# Nanobody designs against a Lactobacillaceae transposase

The starting design is a 125-residue nanobody (VHH) that the modelling cannot place reliably on its target, so neither its orientation nor its contacts are known. The target is a transposase from Lactobacillaceae, or possibly one domain of it. Every structure and every change in binding described here is computed, and none is measured.

Target sequence: MKYDDKLIEEIKKRFTKKKNTLYWVRIAYQRYSKQLNVFFEYAKIGTATHSEQIGRYVESEKERMPELAKRVKTETNVSVELDDFE

Starting design: EVQLVESGGGLVQPGGSLRLSCAASGFHFRLAAMSWVRQAPGKGLEWVATISDDGSNKYYVDSVKGRFTISRDNAKKSLYLQMNSLRAEDTAVYYCARIRLHNLAFGGGTLSDHRGQGTLVTVSS

Folding the sequences together gives this model.
């Protein structure tokens, strides 16, 4: 859980709630490298997405990511997208 | 596998109401933003509405604001569209869609990785 706590801290630092800006966290399953890459992403409406990697998990943690996503939403109010999980 | 099944379409007179439903399976519905998109005969896809994962944020195309309400029930894995004050120009096949949040910034409410087979809404006097 220490890594999860650091991830949530990194999200809180970046979530500035600027007007007309969408924020989310994306957890992307990279099947080739067997990694779950975690990005903090945002975009002002009508502009390109900005993305910063804020964490990484190993493939074996894939099945617990929905619970981590719930915790992130509860503690930060930032929505989490699970990318390529199906 | 991801499955989305729309229902609730039909024939209705102008000014009438319909409620569309979408049953979802094969993914973590409560974590996904969801949209309704529509396709009028001979036209391309038009984004209609988007709802955030927890239902706290709702977005609508200008032409339906005040008439349509998007909603969801995460326990039932269901998405809804309440359509009131229907107009002839609302005639279309309506699709529910899982939306990728990273695509929204490009006006990408129609950029979905999955959508259902659709339900036909016909508004005719």
């Amino acid at each position: 859980m220490k890594y999860d706590d650091k991830l949530i801290e990194e999200i809180k630092k970046r979530f500035t709630k600027k007007k007309n800006t969408l924020y989310w966290v994306r957890i992307a399953y990279q099947r080739y490298s067997k990694q779950l890459n975690v990005f903090f992403e945002y975009a002002k409406i009508g502009t390109a997405t900005h993305s910063e990697q804020i964490g990484r998990y190993v493939e074996s943690e894939k099945e617990r990511m929905p619970e981590l996503a719930k915790r992130v939403k509860t503690e930060t109010n930032v929505s989490v997208e699970l990318d390529d999980f199906e | 596998e991801v499955q989305l099944v729309e229902s609730g379409g039909g024939l209705v007179q102008p000014g009438g109401s319909l409620r569309l439903s979408c049953a979802a399976s094969g993914f973590h519905f409560r974590l996904a933003a969801m949209s309704w998109v529509r396709q009028a005969p001979g036209k391309g896809l038009e984004w209609v509405a988007t709802i955030s994962d927890d239902g706290s944020n709702k977005y609508y195309v200008d032409s339906v604001k005040g008439r349509f309400t998007i909603s969801r029930d995460n326990a039932k894995k269901s998405l809804y569209l309440q359509m009131n004050s229907l107009r002839a120009e609302d005639t279309a096949v309506y699709y529910c869609a899982r939306i990728r949040l990273h695509n929204l910034a490009f006006g990408g409410g129609t950029l979905s990785d999955h959508r259902g087979q659709g339900t036909l809404v016909t508004v005719s006097s």

Residues are numbered sequentially along each chain, not by an antibody scheme. All edits are in the binder, and each design is made from and compared with the running best, initially the starting design.

1. Leu31Pro in CDR1 is paired with Asp54Gly in CDR2, at positions with no assignable contacts. The pair is predicted to be deleterious and is dropped. The binder still has no settled position, so contacts cannot explain the result. Proline restricts the backbone and glycine loosens it, and either could disturb its loop.

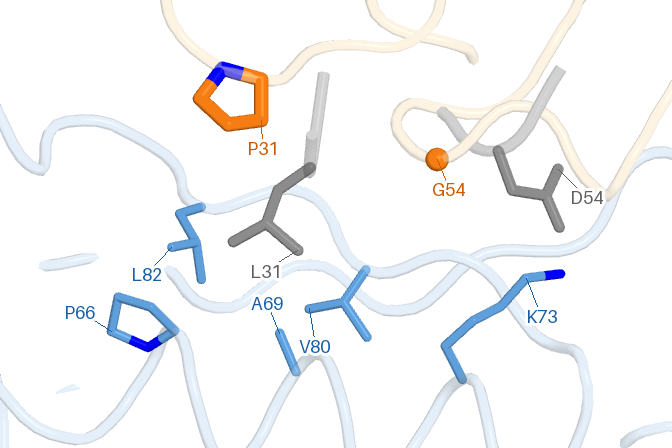
Leu31Pro and Asp54Gly with target Pro66, Ala69, Lys73 and Leu82, with old side chains in gray, new ones in orange and target residues in blue. Here and below, any dashes link polar atoms that lie close in one sampled model; the text follows the consensus of the predictions, so the two can differ.

2. Arg100Ser and Leu101Tyr alter neighbouring CDR3 residues whose partners are undefined. The modelled interaction gets weaker, and the starting design stands. No clear binding mode emerges. The cost may come from losing a positive charge, from adding a bulky ring, or from both.

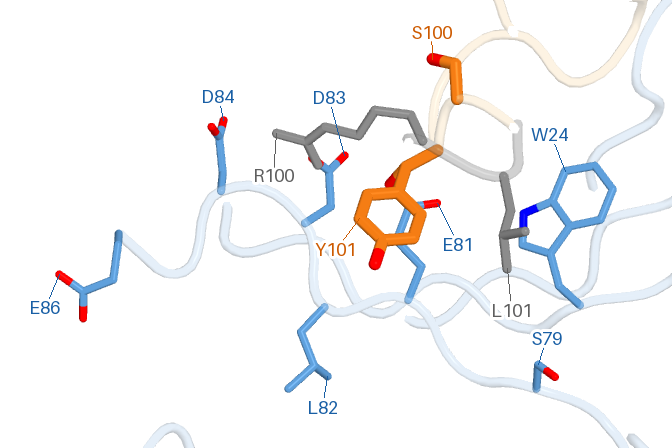
Arg100Ser and Leu101Tyr with target residues including Trp24, Glu81, Leu82 and Asp83.

3. Leu101Thr changes the same CDR3 leucine on its own, again without known contacts. This edit is predicted to be deleterious and is not kept. Placement remains uncertain, but the isolated edit suggests that leucine suits this position better than a shorter, more polar side chain.

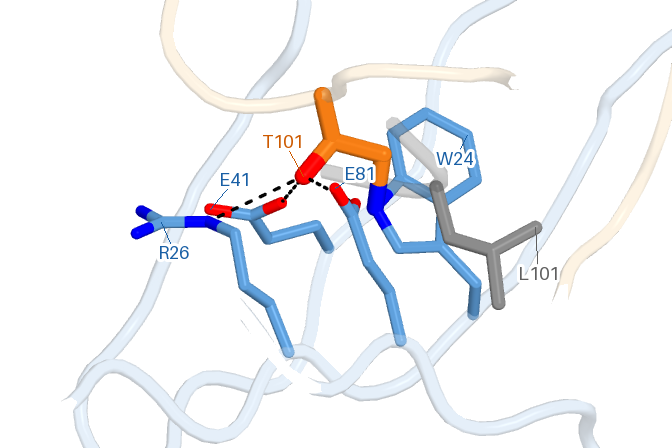
Leu101Thr, with the old binder laid onto the new pose, beside target Trp24, Arg26, Glu41 and Glu81.

4. Asp53Gly removes a carboxylate from CDR2, while Ala105His adds a ring to CDR3. Neither old residue has an established partner. Together the edits weaken the modelled interaction, so the starting design remains the running best. With no dependable pose, the loss cannot be traced to a contact or to either edit.

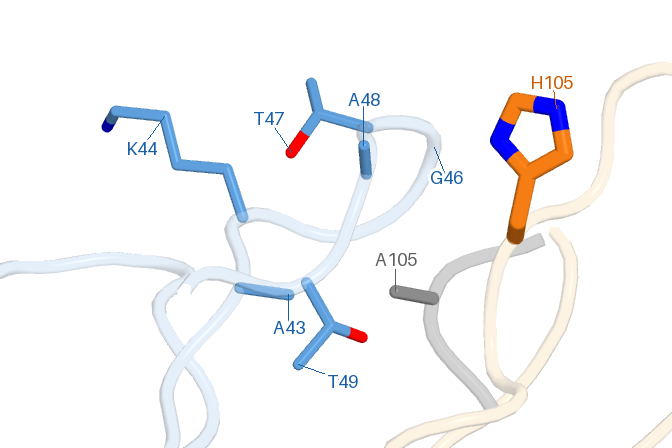
Ala105His with target residues including Lys44, Gly46, Thr47 and Ala48.

5. His102Ser replaces a CDR3 imidazole, whose surroundings are unresolved, with a small hydroxyl side chain. The edit is predicted to be beneficial, and this design becomes the running best. The nanobody now takes a defined position, with Ser102 resting against Trp24 on a target strand. Histidine may be too large to let the loop settle beside the indole ring.

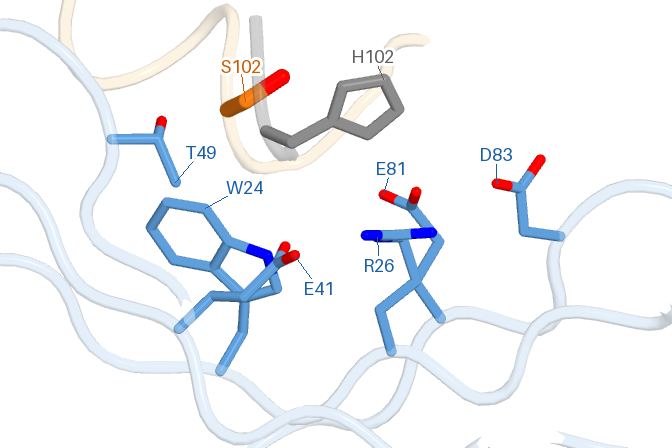
His102Ser with target residues including Trp24, Arg26, Glu41 and Thr49.

6. Ser102Ala removes the hydroxyl from the serine lying against target Trp24. The modelled interaction gets weaker, and Ser102 stays. The alanine design loses the defined pose. Since both histidine and alanine fare worse than serine, small size alone seems insufficient. The hydroxyl may help shape the loop, although no hydrogen bond from it to the target is seen.

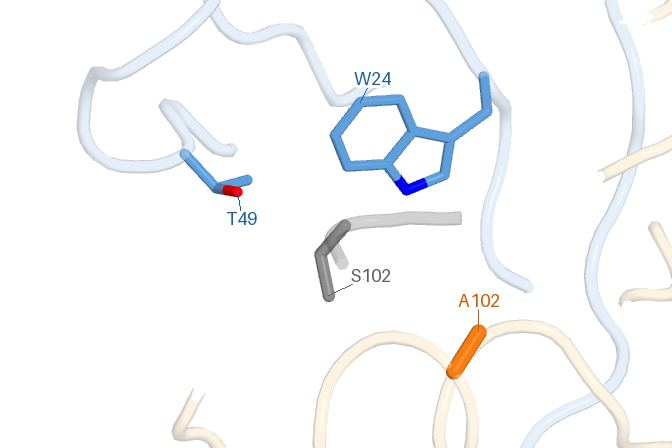
Ser102Ala, laid onto the earlier design's pose, with target Trp24 and Thr49.

7. Arg100Gln changes a CDR3 arginine that forms salt bridges with Glu81 and Asp83 on a target strand. It is predicted to be strongly deleterious and is discarded. The binder can no longer be placed with confidence. Glutamine is polar but shorter and uncharged, so it probably cannot stand in for arginine at this acidic patch.

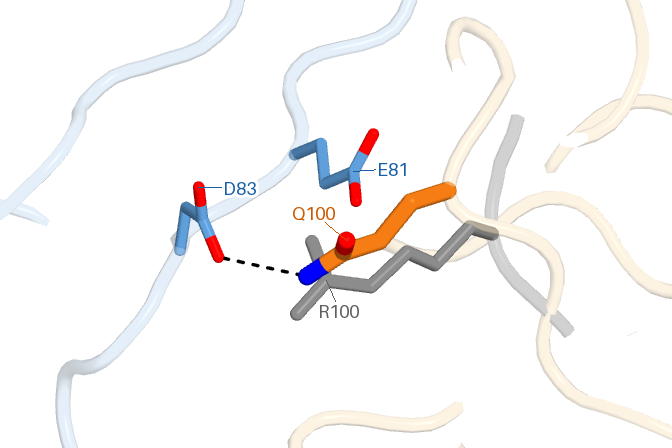
Arg100Gln with target Glu81 and Asp83.

8. Gly26Asp puts an acidic side chain on a CDR1 residue that only grazes target Glu86. The modelled interaction gets much weaker, and glycine is retained. No reliable pose remains. Repulsion from Glu86 is one possible cause, and another is that the loop needs a backbone conformation that only glycine adopts easily.

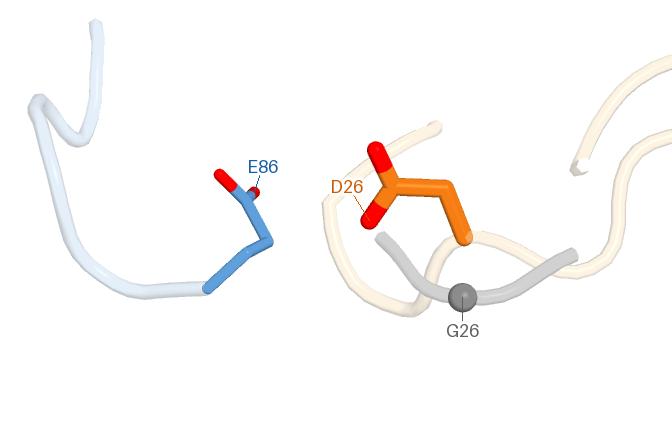
Gly26Asp, laid onto the earlier design's pose, with target Glu86.

9. Arg30His replaces a CDR1 arginine that hydrogen-bonds to the backbone of Pro66, in a target helix. The change is predicted to be neutral, and the running best keeps Arg30. His30 makes no persistent contact with the target. The hydrogen bond therefore seems to contribute little, or its value is offset by some cost of having arginine here.

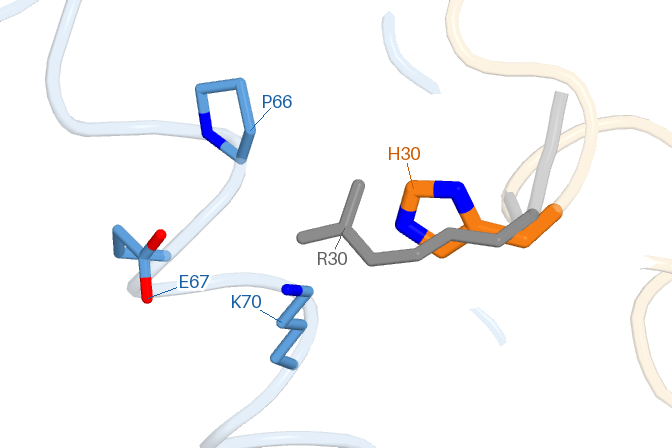
Arg30His with target Pro66, Glu67 and Lys70.

10. His28Leu edits a CDR1 residue whose ring lies against target Pro66 and Leu82. The predicted effect is strongly deleterious, so His28 stays. The design has no well-defined binding mode. Both target partners are nonpolar, yet extra hydrophobicity does not help, which suggests that histidine's flat shape or polar nitrogens matter.

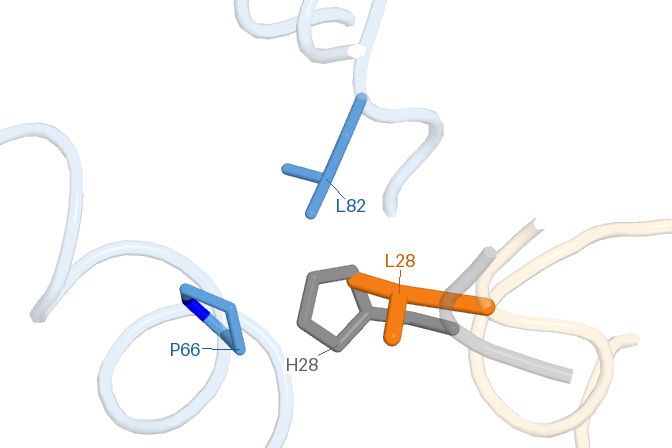
His28Leu with target Pro66 and Leu82.

11. Gly26Gln places an uncharged polar side chain at the CDR1 glycine that brushes target Glu86. The modelled interaction weakens greatly, and the edit is dropped. The pose becomes uncertain, as it does with aspartate. Charge repulsion cannot account for both results, so a need for glycine's backbone freedom or small size is the likelier explanation.

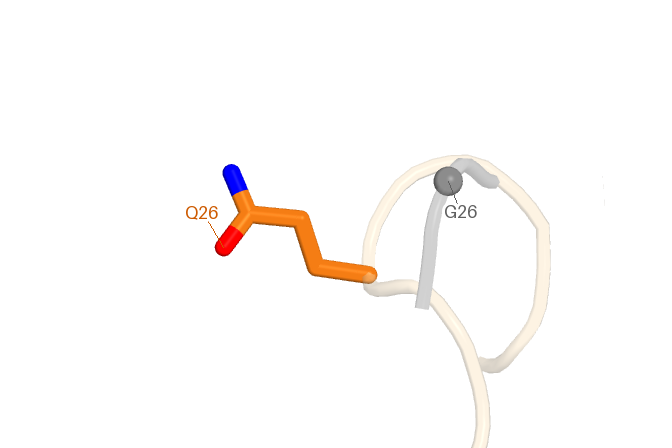
Gly26Gln, laid onto the earlier design's pose, with no target residue close enough to be drawn.

12. Arg98Ala truncates the arginine at the base of CDR3, which forms a salt bridge with target Glu86. This is predicted to be strongly deleterious, and Arg98 is kept. The nanobody loses its settled orientation. Loss of the ion pair is the simplest explanation, though arginine at this position may also support the neighbouring loops.

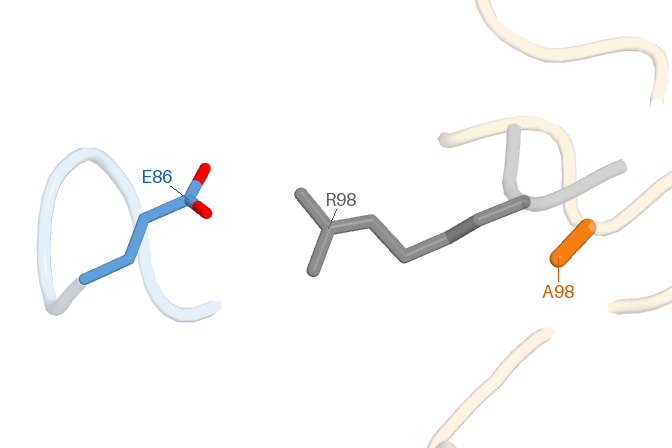
Arg98Ala with target Glu86.

13. Arg100Asp and Phe106Asn come together in CDR3. In the running best, Arg100 pairs with target Glu81 and Asp83, and Phe106 leans on the target loop at Gly46 and Thr47. The modelled interaction gets far weaker, and neither edit is carried forward. No new contacts can be assigned. An aspartate facing target carboxylates is probably unfavorable, in line with Arg100Gln, but the effect of Phe106Asn cannot be separated from it.

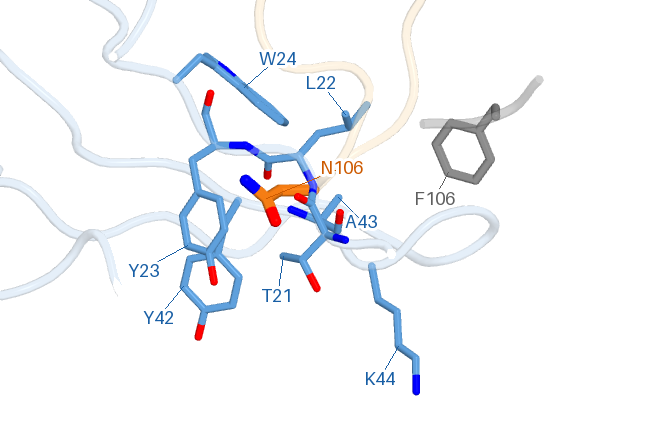
Phe106Asn, laid onto the earlier design's pose, with target residues including Leu22, Trp24, Ala43 and Lys44.

14. Phe106Leu exchanges the CDR3 ring that sits against target Gly46 and Thr47 for a smaller aliphatic group. The edit is predicted to be strongly beneficial and joins Ser102 in the running best. Leu106 keeps the contact with Thr47 but not the one with Gly46. The contacts alone do not explain so large a gain. Leucine may fit this loop more easily and let the rest of CDR3 seat better.

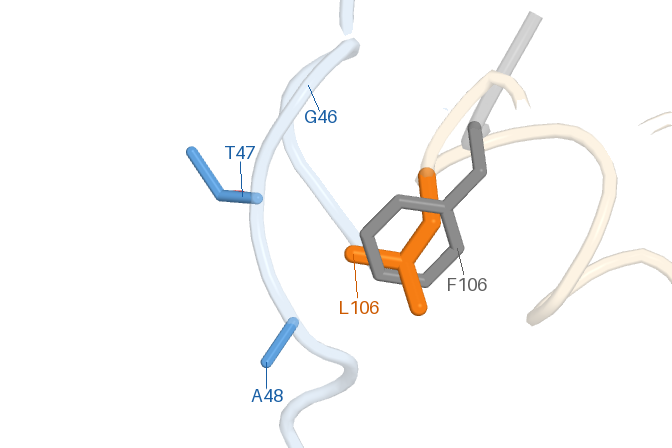
Phe106Leu with target Gly46, Thr47 and Ala48.

15. Asp53Gly, now on its own, removes a CDR2 side chain that makes a salt bridge with target Lys73 and a hydrogen bond with target Ser79. The modelled interaction becomes much weaker, so Asp53 remains. The complex no longer has a reliable arrangement. The carboxylate probably anchors CDR2, and glycine's flexibility may add to the cost of losing it.

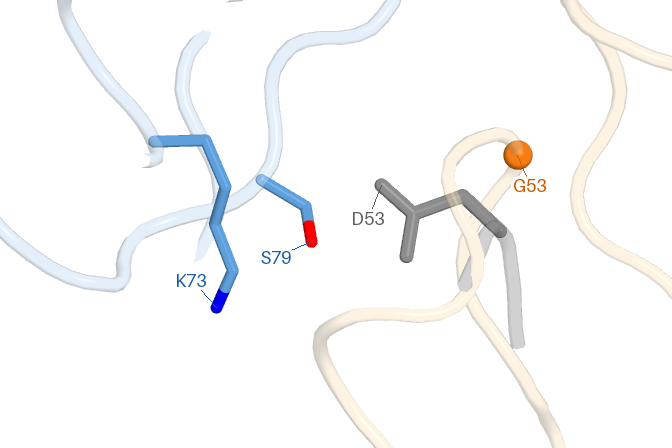
Asp53Gly with target Lys73 and Ser79.

16. Arg30Glu in CDR1 is combined with Leu104Phe in CDR3. In the current running best, Arg30 lies against target Lys70, positive charge near positive charge, and Leu104 contacts target Leu22. The pair is predicted to be beneficial, and both edits are carried forward. Glu30 still rests on Lys70 and now forms a salt bridge with it, while Phe104 makes only glancing contact with Leu22. Binder Arg100 also gains a hydrogen bond to the backbone of target Leu82. Turning repulsion into attraction is a plausible reason for the gain, but neither edit is tested alone, so neither can take the credit.

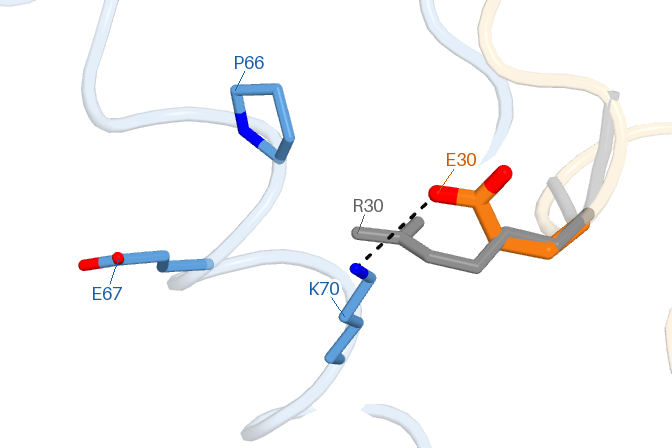
Arg30Glu with target Pro66, Glu67 and Lys70.

The best design overall is design 16, which differs from the start by Arg30Glu, His102Ser, Leu104Phe and Phe106Leu. Its modelled interaction is far stronger than that of the starting design, and its interface is predicted with confidence.

Final design: EVQLVESGGGLVQPGGSLRLSCAASGFHFELAAMSWVRQAPGKGLEWVATISDDGSNKYYVDSVKGRFTISRDNAKKSLYLQMNSLRAEDTAVYYCARIRLSNFALGGGTLSDHRGQGTLVTVSS

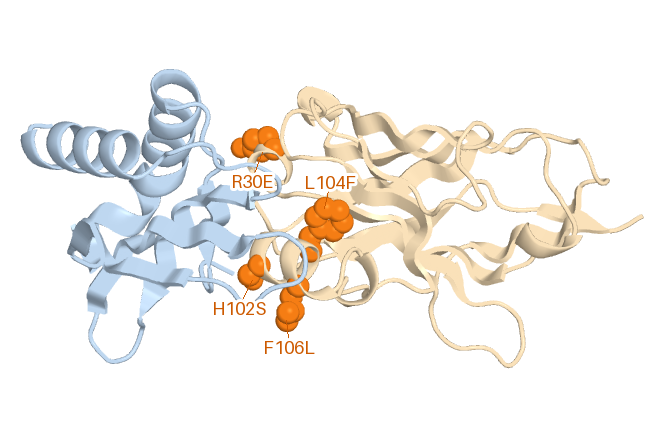
The whole final complex, with the target in pale blue, the binder in pale orange and the side chains that differ from the start as orange spheres.

Against this target, the predictions favor a binder that matches charge patch by patch. The target's acidic C-terminal stretch calls for arginines in CDR3, with Arg98 pairing with target Glu86 and Arg100 holding target Asp83 and the Leu82 backbone. The lysines of the target helix call for carboxylates: binder Asp53 and Asp54 at Lys73, and binder Glu30 at Lys70. Single edits support Arg98, Arg100 and Asp53, whereas the case for Glu30 and Asp54 rests on contacts and paired edits.

Around these charges, the predictions favor close fit over bulk. In CDR3 that means a small polar serine at 102 against target Trp24, leucine at 101 against target Trp24 and Glu81, and leucine in preference to phenylalanine at 106 against target Thr47. The backbones of binder Leu101 and Ala105 add hydrogen bonds to target Glu81 and Gly46, respectively. In CDR1, His28 and Leu31 cover the nonpolar surface formed by target Pro66, Ala69 and Leu82, while Phe27 joins framework Val2 beside target Glu86.

The predictions argue against neutralizing binder Arg98 or Arg100, removing Asp53, and replacing His28 with leucine, Leu101 with threonine, or Ser102 with histidine or alanine. They also favor leaving binder position 26 as glycine: it hardly meets the target, yet both side chains tried there are predicted to be strongly deleterious.